Side-chain changes in a nanobody directed at the phosphocarrier protein HPr

The target was the phosphocarrier protein HPr of a Planctomycetaceae bacterium: MTAATQELPQGPGPLTARRRVVFTRASGLHLRPADQLVRRAAAFQADIWLEGPGGRASGKSLLDLMVLAAACGTMLEIEARGPDAEEAVAALAALIGTGFEASEEGGHYAR

The starting binder was this nanobody, numbered sequentially along its chain: EVQLVESGGGVVQPGGSLRLSCVASRINYRLKNMAWYRQTPGNQRDWLATIFEGDFTVYADSVKGRFTVSRDNAKNTVYLQMNSLRPEDTALYYCRDKIRGYWGQGTLVTVSS

Backbone model:
Amino acid sequence: MTAATQELPQGPGPLTARRRVVFTRASGLHLRPADQLVRRAAAFQADIWLEGPGGRASGKSLLDLMVLAAACGTMLEIEARGPDAEEAVAALAALIGTGFEASEEGGHYAR
Amino acid sequence: EVQLVESGGGVVQPGGSLRLSCVASRINYRLKNMAWYRQTPGNQRDWLATIFEGDFTVYADSVKGRFTVSRDNAKNTVYLQMNSLRPEDTALYYCRDKIRGYWGQGTLVTVSS
């Protein structure tokens, strides 16, 4: 019989991480890049938010991200809270700043 | 059951370099989205770097410019190249499969003058 494992790490909690990023995609944050962002965010335990001039959106909510309506040149602040917060902000900032067209899914058009 | 196995840890002097490796214990388990972490006693694990499929990489600010994560798909291996090591880099280093959540057992790096 194998000991079931359900251990939560207990040390000092991870905290809040923030990172600013400029949205560089000329065509804006439409359904496909919003979906990619949600899927990347779902890999993290942290709660994640994006803030811009028009408001605050959960990084794990497709609807929130679509309503955020980020346009090219928009400064976004990514905030995460949880055990993997720093990794989460870095990963999302990289998607936003370097373009979703570099994704493995076949968006290989440079623009 | 899959185990991730880190290797390459050791003792180095400040300013030195080490390269860590991470492999899976099962021959057909592909390493896709992988990350490196480190942990000192009494503290939580700190994230260092992540490599995604397609070799997209991100780094923690504390190691950016000194550490490089990379992958060799032919060997199904992920690496962490650590340069300009400092005493505060002394820690147990782990790799993690970000898709399935598996952790390795860790490899110890000691940077000591």
């Amino acid at each position: 019989m194998t000991a079931a494992t359900q251990e939560l790490p207990q040390g000092p909690g991870p905290l809040t991480a923030r990172r600013r990023v400029v949205f560089t995609r000329a065509s804006g944050l439409h359904l496909r890049p919003a979906d990619q962002l949600v899927r990347r965010a779902a890999a993290f335990q942290a709660d994640i938010w994006l803030e811009g001039p028009g408001g605050r959106a959960s990084g794990k909510s497709l609807l929130d991200l679509m309503v955020l309506a980020a346009a090219c040149g928009t400064m976004l602040e990514i905030e995460a809270r949880g055990p993997d917060a720093e990794e989460a902000v870095a990963a999302l900032a990289a998607l936003i700043g370097t373009g979703f067209e570099a994704s493995e899914e076949g968006g290989h058009y440079a623009r | 059951e899959v185990q991730l196995v880190e290797s390459g840890g050791g003792v180095v002097q400040p300013g030195g370099s080490l390269r860590l490796s991470c492999v899976a214990s099962r021959i057909n388990y592909r390493l896709k989205n992988m990350a490196w972490y480190r942990q000192t006693p009494g503290n939580q694990r700190d994230w260092l770097a992540t490599i995604f499929e397609g070799d997209f990489t991100v780094y923690a600010d504390s190691v950016k410019g000194r550490f490089t994560v990379s992958r060799d798909n032919a060997k199904n291996t992920v690496y962490l190249q650590m340069n300009s090591l400092r005493p505060e880099d002394t820690a147990l280093y782990y790799c993690r499969d970000k898709i399935r959540g598996y952790w390795g057992q860790g490899t110890l790096v000691t940077v000591s003058s």

All structures and binding outcomes described here are computed predictions, with no laboratory measurement behind them.

The first trial made the change K98W in CDR3, where the binder's Lys98 lay against the target's Glu87 and formed a salt bridge with it. The predicted effect on binding was negative. No reliable placement was found for the variant, probably because tryptophan, bulky and uncharged, could not pair with the acid.

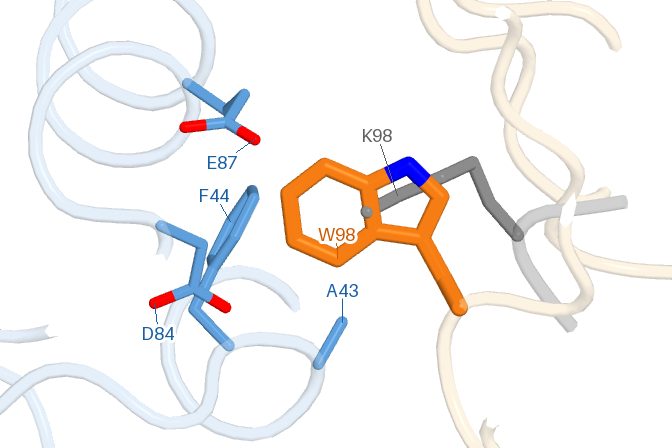
K98W near the target's Ala43, Phe44, Asp84 and Glu87, with the old side chain in gray, the new one in orange and target residues in blue. Dashes in these pictures mark polar contacts in a single prediction; the text goes by what most predictions agree on, which may be fewer bonds.

The second trial introduced N33W in CDR1, replacing an asparagine that had no lasting contact with the target. Given this change, the binder was expected to bind better, and it became the working design. Trp33 rested on the target's Arg40, Ala43 and Phe44. The binder shifted, bringing its Tyr37 onto the target's Glu87 and its Phe56 onto Thr98, while giving up, among other contacts, a hydrogen bond to Glu87 and a salt bridge to Arg19. The broad indole probably covered a largely nonpolar patch that asparagine had left unused.

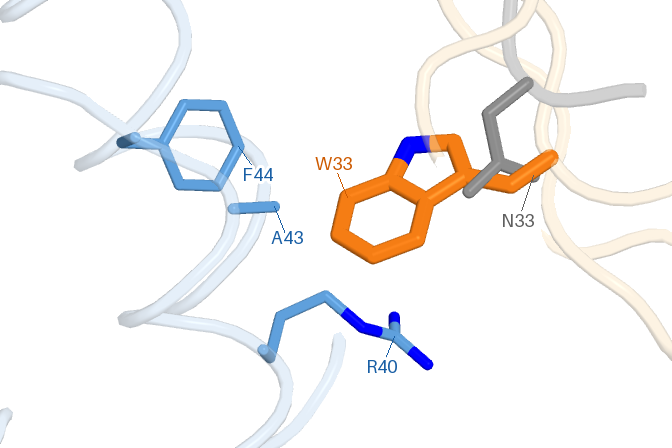
N33W with the target's Arg40, Ala43 and Phe44.

The third trial, K98V, replaced the binder's lysine, still paired with the target's Glu87. Carrying valine, the binder was predicted to bind far worse than the working design, and it could not be placed with confidence. Since both a large and a small uncharged residue had fared badly, the lysine's charge and reach seemed to matter.

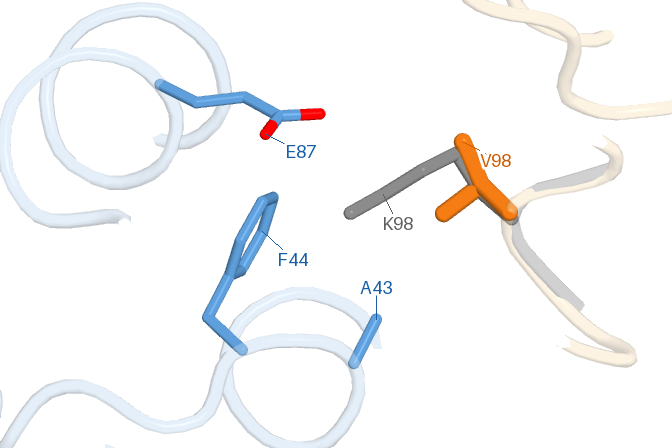
K98V laid onto the earlier pose, with the target's Ala43, Phe44 and Glu87.

In the fourth trial, G54Y added a ring to CDR2 at a glycine with no persistent target contact. With it, the modelled hold on the target loosened. Tyr54 reached the target's Glu104 and Glu105, and the binder's Thr50 regained its hydrogen bond to Glu87. However, the shift separated the binder's Trp33 from Phe44 and its Tyr37 from Glu87, perhaps costing more than was gained.

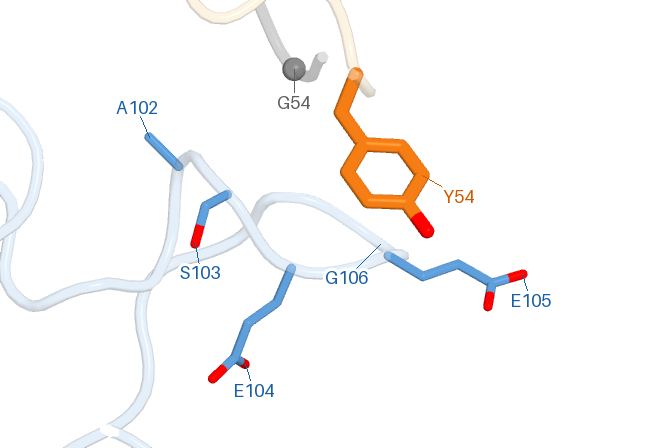
G54Y beside the target's stretch from Ala102 to Gly106.

The fifth trial made F52I in CDR2, where the binder's Phe52 lay on the target's Arg40 and Ala91. The computed effect on binding was unfavorable. In a shifted pose, Ile52 kept Arg40 but lost Ala91, suggesting that a short, branched side chain could not span the surface covered by the ring.

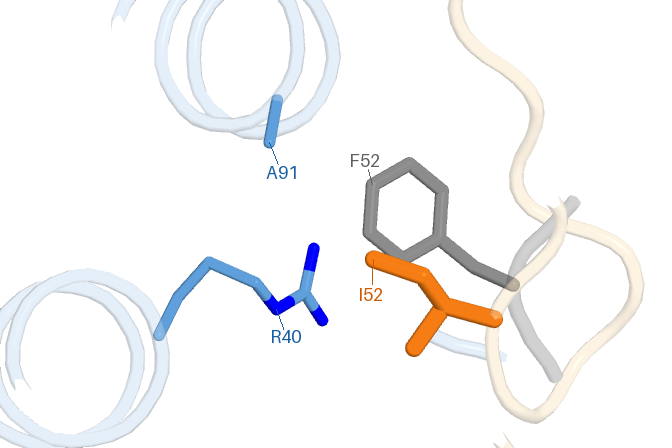
F52I with the target's Arg40 and Ala91.

The sixth trial, F52W, enlarged the same ring over the target's Arg40 and Ala91. Given tryptophan, the binder was expected to bind worse. Trp52 kept both partners and added Phe44, but the binder moved, exchanging the contact of its Tyr37 with the target's Glu87 for a hydrogen bond from its Thr50. The larger ring may have disturbed the fit, although the contacts alone did not explain the decline.

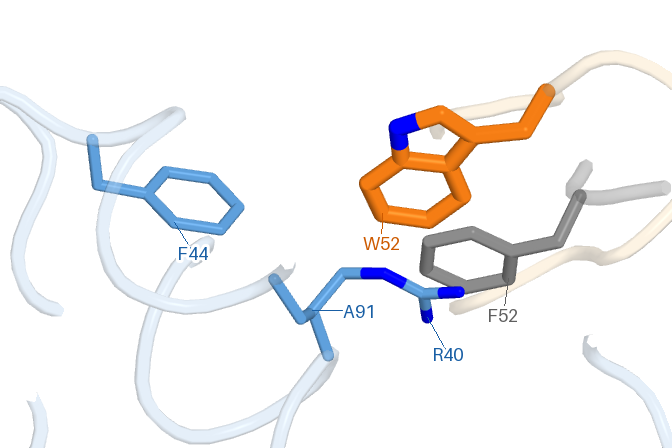
F52W with the target's Arg40, Phe44 and Ala91.

The seventh trial combined Y29F, L31M, W33V and F52K. The binder's Tyr29 and Leu31 had no regular partners, whereas Trp33 covered the target's Arg40, Ala43 and Phe44, and Phe52 met Arg40 and Ala91. Carrying these changes, the binder was predicted to bind far worse, and no dependable pose emerged. Removing both rings and placing a positive charge near the target's Arg40 were plausible causes, but could not be separated.

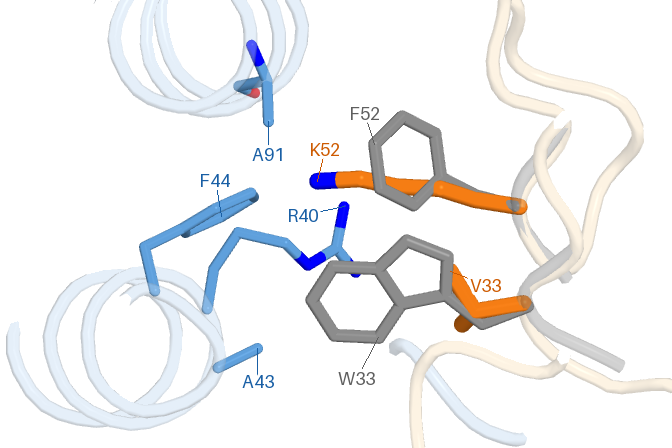
W33V and F52K laid onto the earlier pose, with the target's Arg40, Ala43, Phe44 and Ala91.

The eighth trial brought together W33Q, A35S, G54S and F56R. The binder's Trp33 lay on the target's Arg40, Ala43 and Phe44, its Ala35 grazed Glu87, its Gly54 had no steady partner and its Phe56 rested on Thr98. With these changes, the predicted hold loosened greatly and the pose became uncertain. Exchanging aromatic surface for polar groups may have been responsible, though no single change could be blamed.

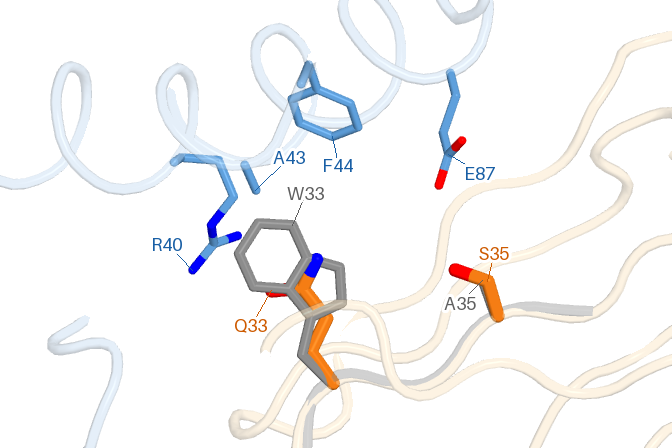
W33Q and A35S laid onto the earlier pose, with the target's Arg40, Ala43, Phe44 and Glu87.

The ninth trial made V58S in CDR2, where the binder's valine sat against the target's Ala90. The predicted effect on binding was positive, and the change was carried forward. Ser58 only brushed the target's Ala90 and Ala94, so new contacts did not account for the gain. The smaller residue may have let the binder settle differently against the helix, as the pose did shift.

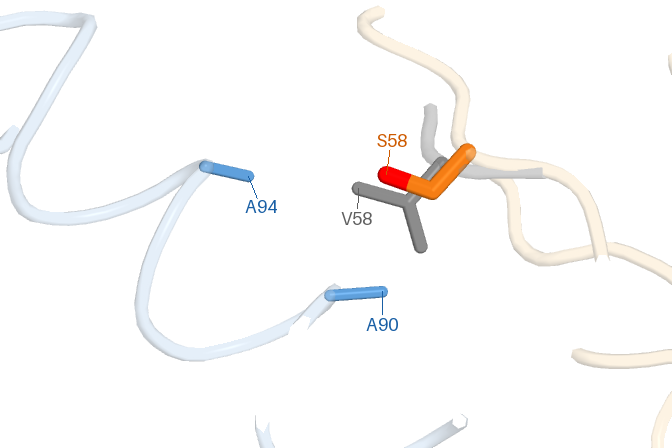
V58S with the target's Ala90 and Ala94.

The tenth trial combined N28G, E53N, D55N and S58V. The binder's Asn28 and Asp55 had no stable contacts, its Glu53 lay against the target's Glu104, and its Ser58 skimmed Ala90 and Ala94. Given this set, the binder was expected to bind better, and it became the working design. In the adjusted pose, Asn53 lightly touched the target's Ala102, Ser103 and Glu104, the restored Val58 met Ala90, and Gly28 and Asn55 remained free. Removing negative charge from CDR2 may have eased repulsion from the target's acidic loop, but no change was tested alone.

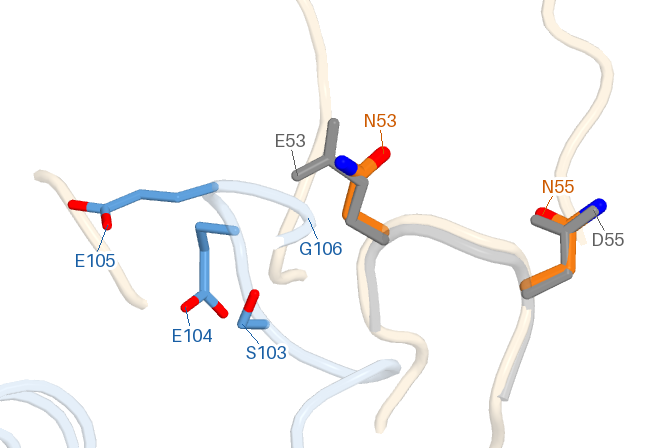
E53N and D55N with the target's Ser103, Glu104, Glu105 and Gly106.

The eleventh trial made G28N, W33E, N53E and N55D. The binder's Trp33 by then covered the target's Arg40, Ala43, Phe44 and Glu104, its Asn53 brushed Ala102 to Glu104, and its Gly28 and Asn55 were unengaged. Carrying these changes, the binder was predicted to bind far worse. It adopted a different pose, in which Glu33 formed a salt bridge with the target's Arg40 and the other new residues made no lasting contact. That bridge apparently could not offset the lost ring and the return of acids to CDR2.

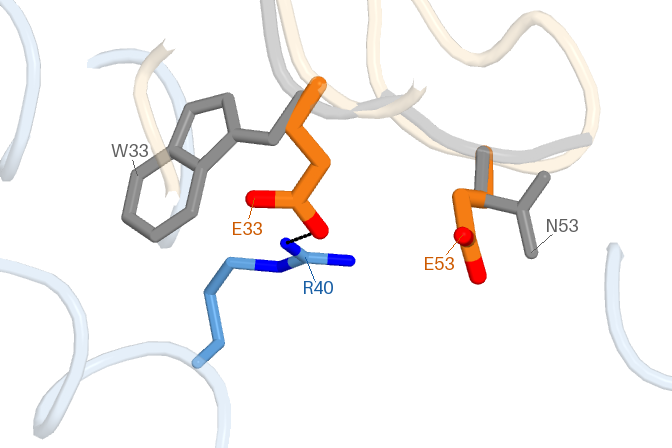
W33E and N53E with the target's Arg40, the old binder laid onto the new pose.

The twelfth trial combined A35G, F52I, F56L and I99L. The binder's Ala35 grazed the target's Glu87, Phe52 lay on Arg40, Ala91 and Ala94, Phe56 on Thr98, Glu101 and Ala102, and Ile99 on Glu104. With these changes, the computed hold loosened. The binder shifted so that Ile52 met the target's Leu95, Leu56 met Ala94, Leu95 and Thr98, Leu99 met Arg40, and Lys98 gained a salt bridge to Asp84, while Gly35 had no partner. The aliphatic residues seemingly fitted less well than the rings, though individual contributions were unresolved.

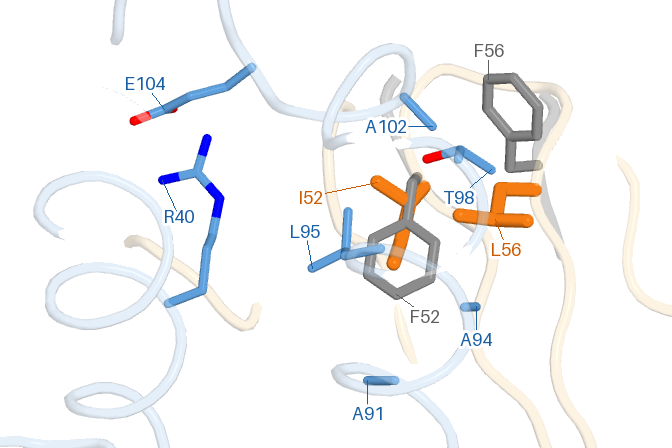
F56L and F52I with target residues including Arg40, Ala91, Ala94, Leu95 and Thr98.

The thirteenth trial, V58M, lengthened the binder's side chain facing the target's Ala90. The predicted effect on binding was strongly negative, and no trustworthy pose was obtained. Because serine and valine had both been accommodated, the space against the helix was probably too shallow for methionine.

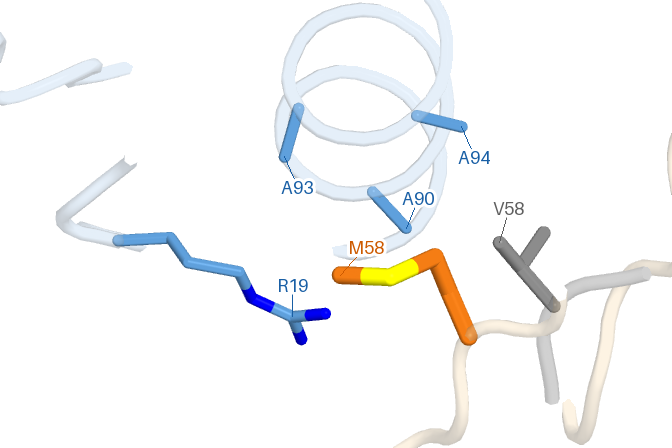
V58M with the target's Arg19, Ala90, Ala93 and Ala94.

The fourteenth trial made F56W, where the binder's Phe56 rested on the target's Thr98, Glu101 and Ala102. Given tryptophan, the binder was expected to bind about as well as before, and the change was not retained. Trp56 kept these partners and added a hydrogen bond to the backbone of Glu101, while the binder's Lys64 came near the target's similarly charged Arg19. The site appeared to have room for either ring, and gain and repulsion may have cancelled.

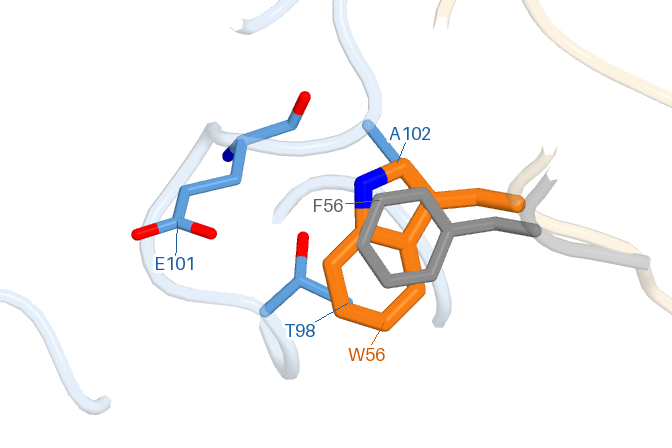
F56W with the target's Thr98, Glu101 and Ala102.

The fifteenth trial, F52Y, added a hydroxyl to the binder's ring lying on the target's Arg40, Ala91 and Ala94. Carrying tyrosine, the binder was predicted to bind far worse and had no credible placement. The hydroxyl may have been crowded against the helix or buried without a hydrogen-bonding partner.

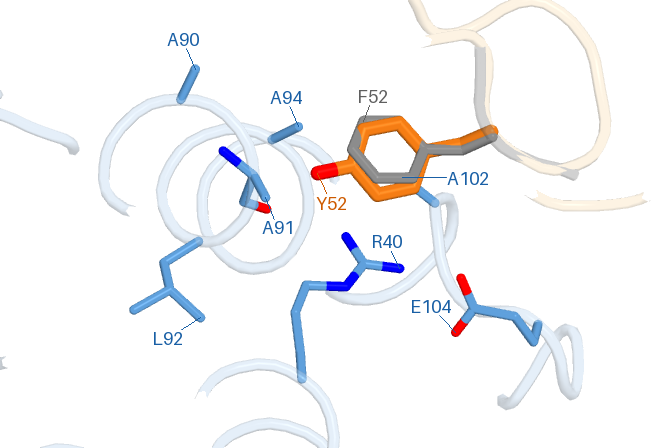
F52Y laid onto the earlier pose, with target residues including Arg40, Ala91 and Ala94.

The sixteenth trial joined F52Y with F56V, K98T and I99T. The binder's Phe52 met the target's Arg40, Ala91 and Ala94, and its Phe56 met Thr98, Glu101 and Ala102. Its Lys98 touched Phe44 and paired with Glu87, and its Ile99 lay on Glu104. With these changes, the modelled hold loosened sharply and the pose was left in doubt. F52Y alone had done likewise, so little could be inferred about the others.

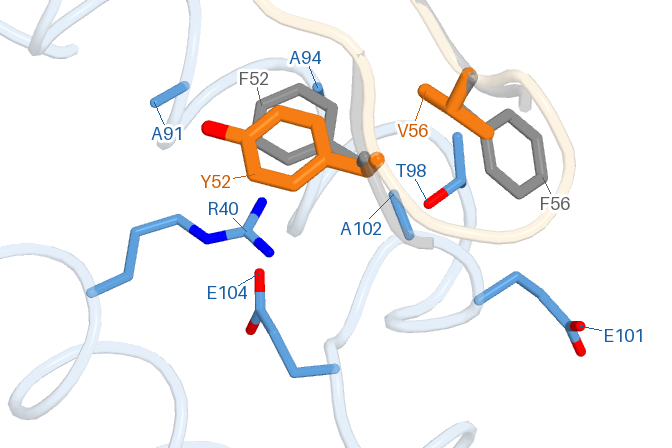
F52Y and F56V laid onto the earlier pose, with target residues including Arg40, Ala91, Ala94, Thr98 and Glu101.

The seventeenth trial combined W33D, N53H, F56W and V58T. These replaced the binder's Trp33 on the target's Arg40, Ala43, Phe44 and Glu104, Asn53 beside Ala102 to Glu104, Phe56 on Thr98, Glu101 and Ala102, and Val58 on Ala90. The computed effect on binding was strongly negative, with no reliable pose. Since F56W alone had been neutral, suspicion fell on the remaining changes, particularly the exchange of Trp33 for a short acid.

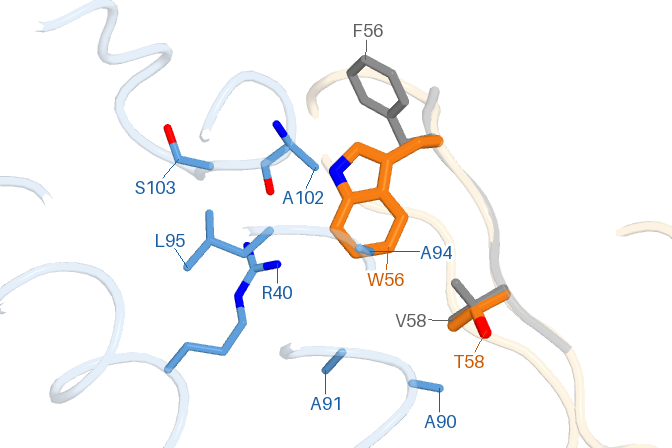
F56W and V58T laid onto the earlier pose, with target residues including Ala90, Ala94, Leu95 and Ala102.

The eighteenth trial repeated F52I in the current working design, where the ring covered the target's Ala94 as well as Arg40 and Ala91. Given isoleucine, the binder was expected to bind far worse, and it could not be positioned with confidence. The penalty exceeded that of the fifth trial, perhaps because this pose depended more on the ring.

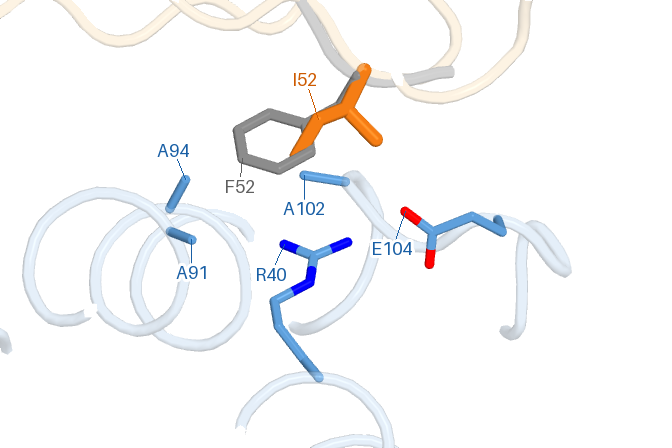
F52I laid onto the earlier pose, with target residues including Arg40, Ala91 and Ala94.

The nineteenth trial made W33M, replacing the binder's indole on the target's Arg40, Ala43, Phe44 and Glu104. Carrying methionine, the binder was predicted to bind far worse. Met33 retained only Ala43 and Phe44. The binder shifted, and although its Thr50 and Lys98 gained contacts with the target's Glu87, its Tyr37 left Glu87, its Phe56 left Glu101 and its Asp61 lost a backbone hydrogen bond to Glu86. Hydrophobicity alone seemed insufficient without the breadth of the ring.

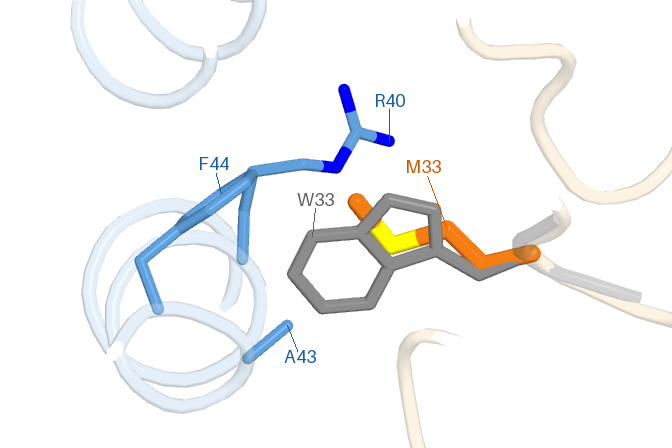
W33M with the target's Arg40, Ala43 and Phe44, the old binder laid onto the new pose.

The best design overall came from the tenth trial and differed from the start by N28G, N33W, E53N and D55N. It was predicted to bind far better than the starting nanobody, although its modelled interface was only moderately certain.

Its sequence was: EVQLVESGGGVVQPGGSLRLSCVASRIGYRLKWMAWYRQTPGNQRDWLATIFNGNFTVYADSVKGRFTVSRDNAKNTVYLQMNSLRPEDTALYYCRDKIRGYWGQGTLVTVSS

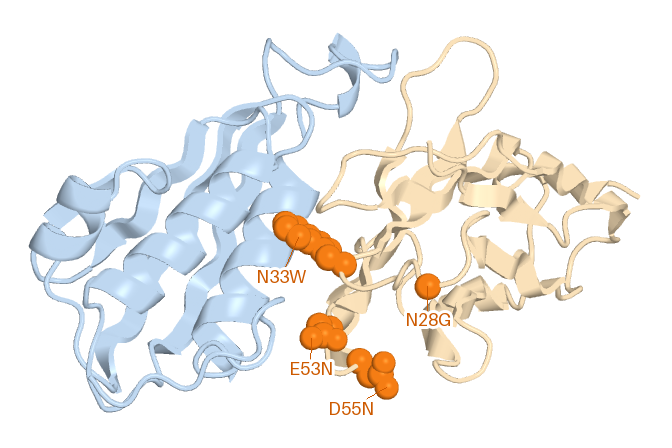
The final complex, with the target in pale blue, the binder in pale orange and the side chains that differ from the start as orange spheres.

For this target, the predictions favored aromatic side chains spread over a shallow, mostly helical surface, together with a positive charge at its Glu87. Binder position 33 was best served by tryptophan over the target's Arg40, Ala43 and Phe44, and position 52 by phenylalanine across Arg40, Ala91 and Ala94. Position 56 accepted phenylalanine or tryptophan against Thr98, Glu101 and Ala102, while position 98 called for lysine to pair with Glu87. Position 58 suited a small residue, valine or serine, facing Ala90. The binder's framework residues Tyr37 and Trp47, never varied, supported the interface around the target's Glu86, Glu87 and Ala90, and its Ile99 rested on Glu104. Neutral residues at binder positions 53 and 55 appeared preferable to acids, although the evidence came only from combined changes. The predictions argued against giving up Trp33 or Lys98, against even close substitutes for Phe52, and against adding bulk at positions 54 and 58.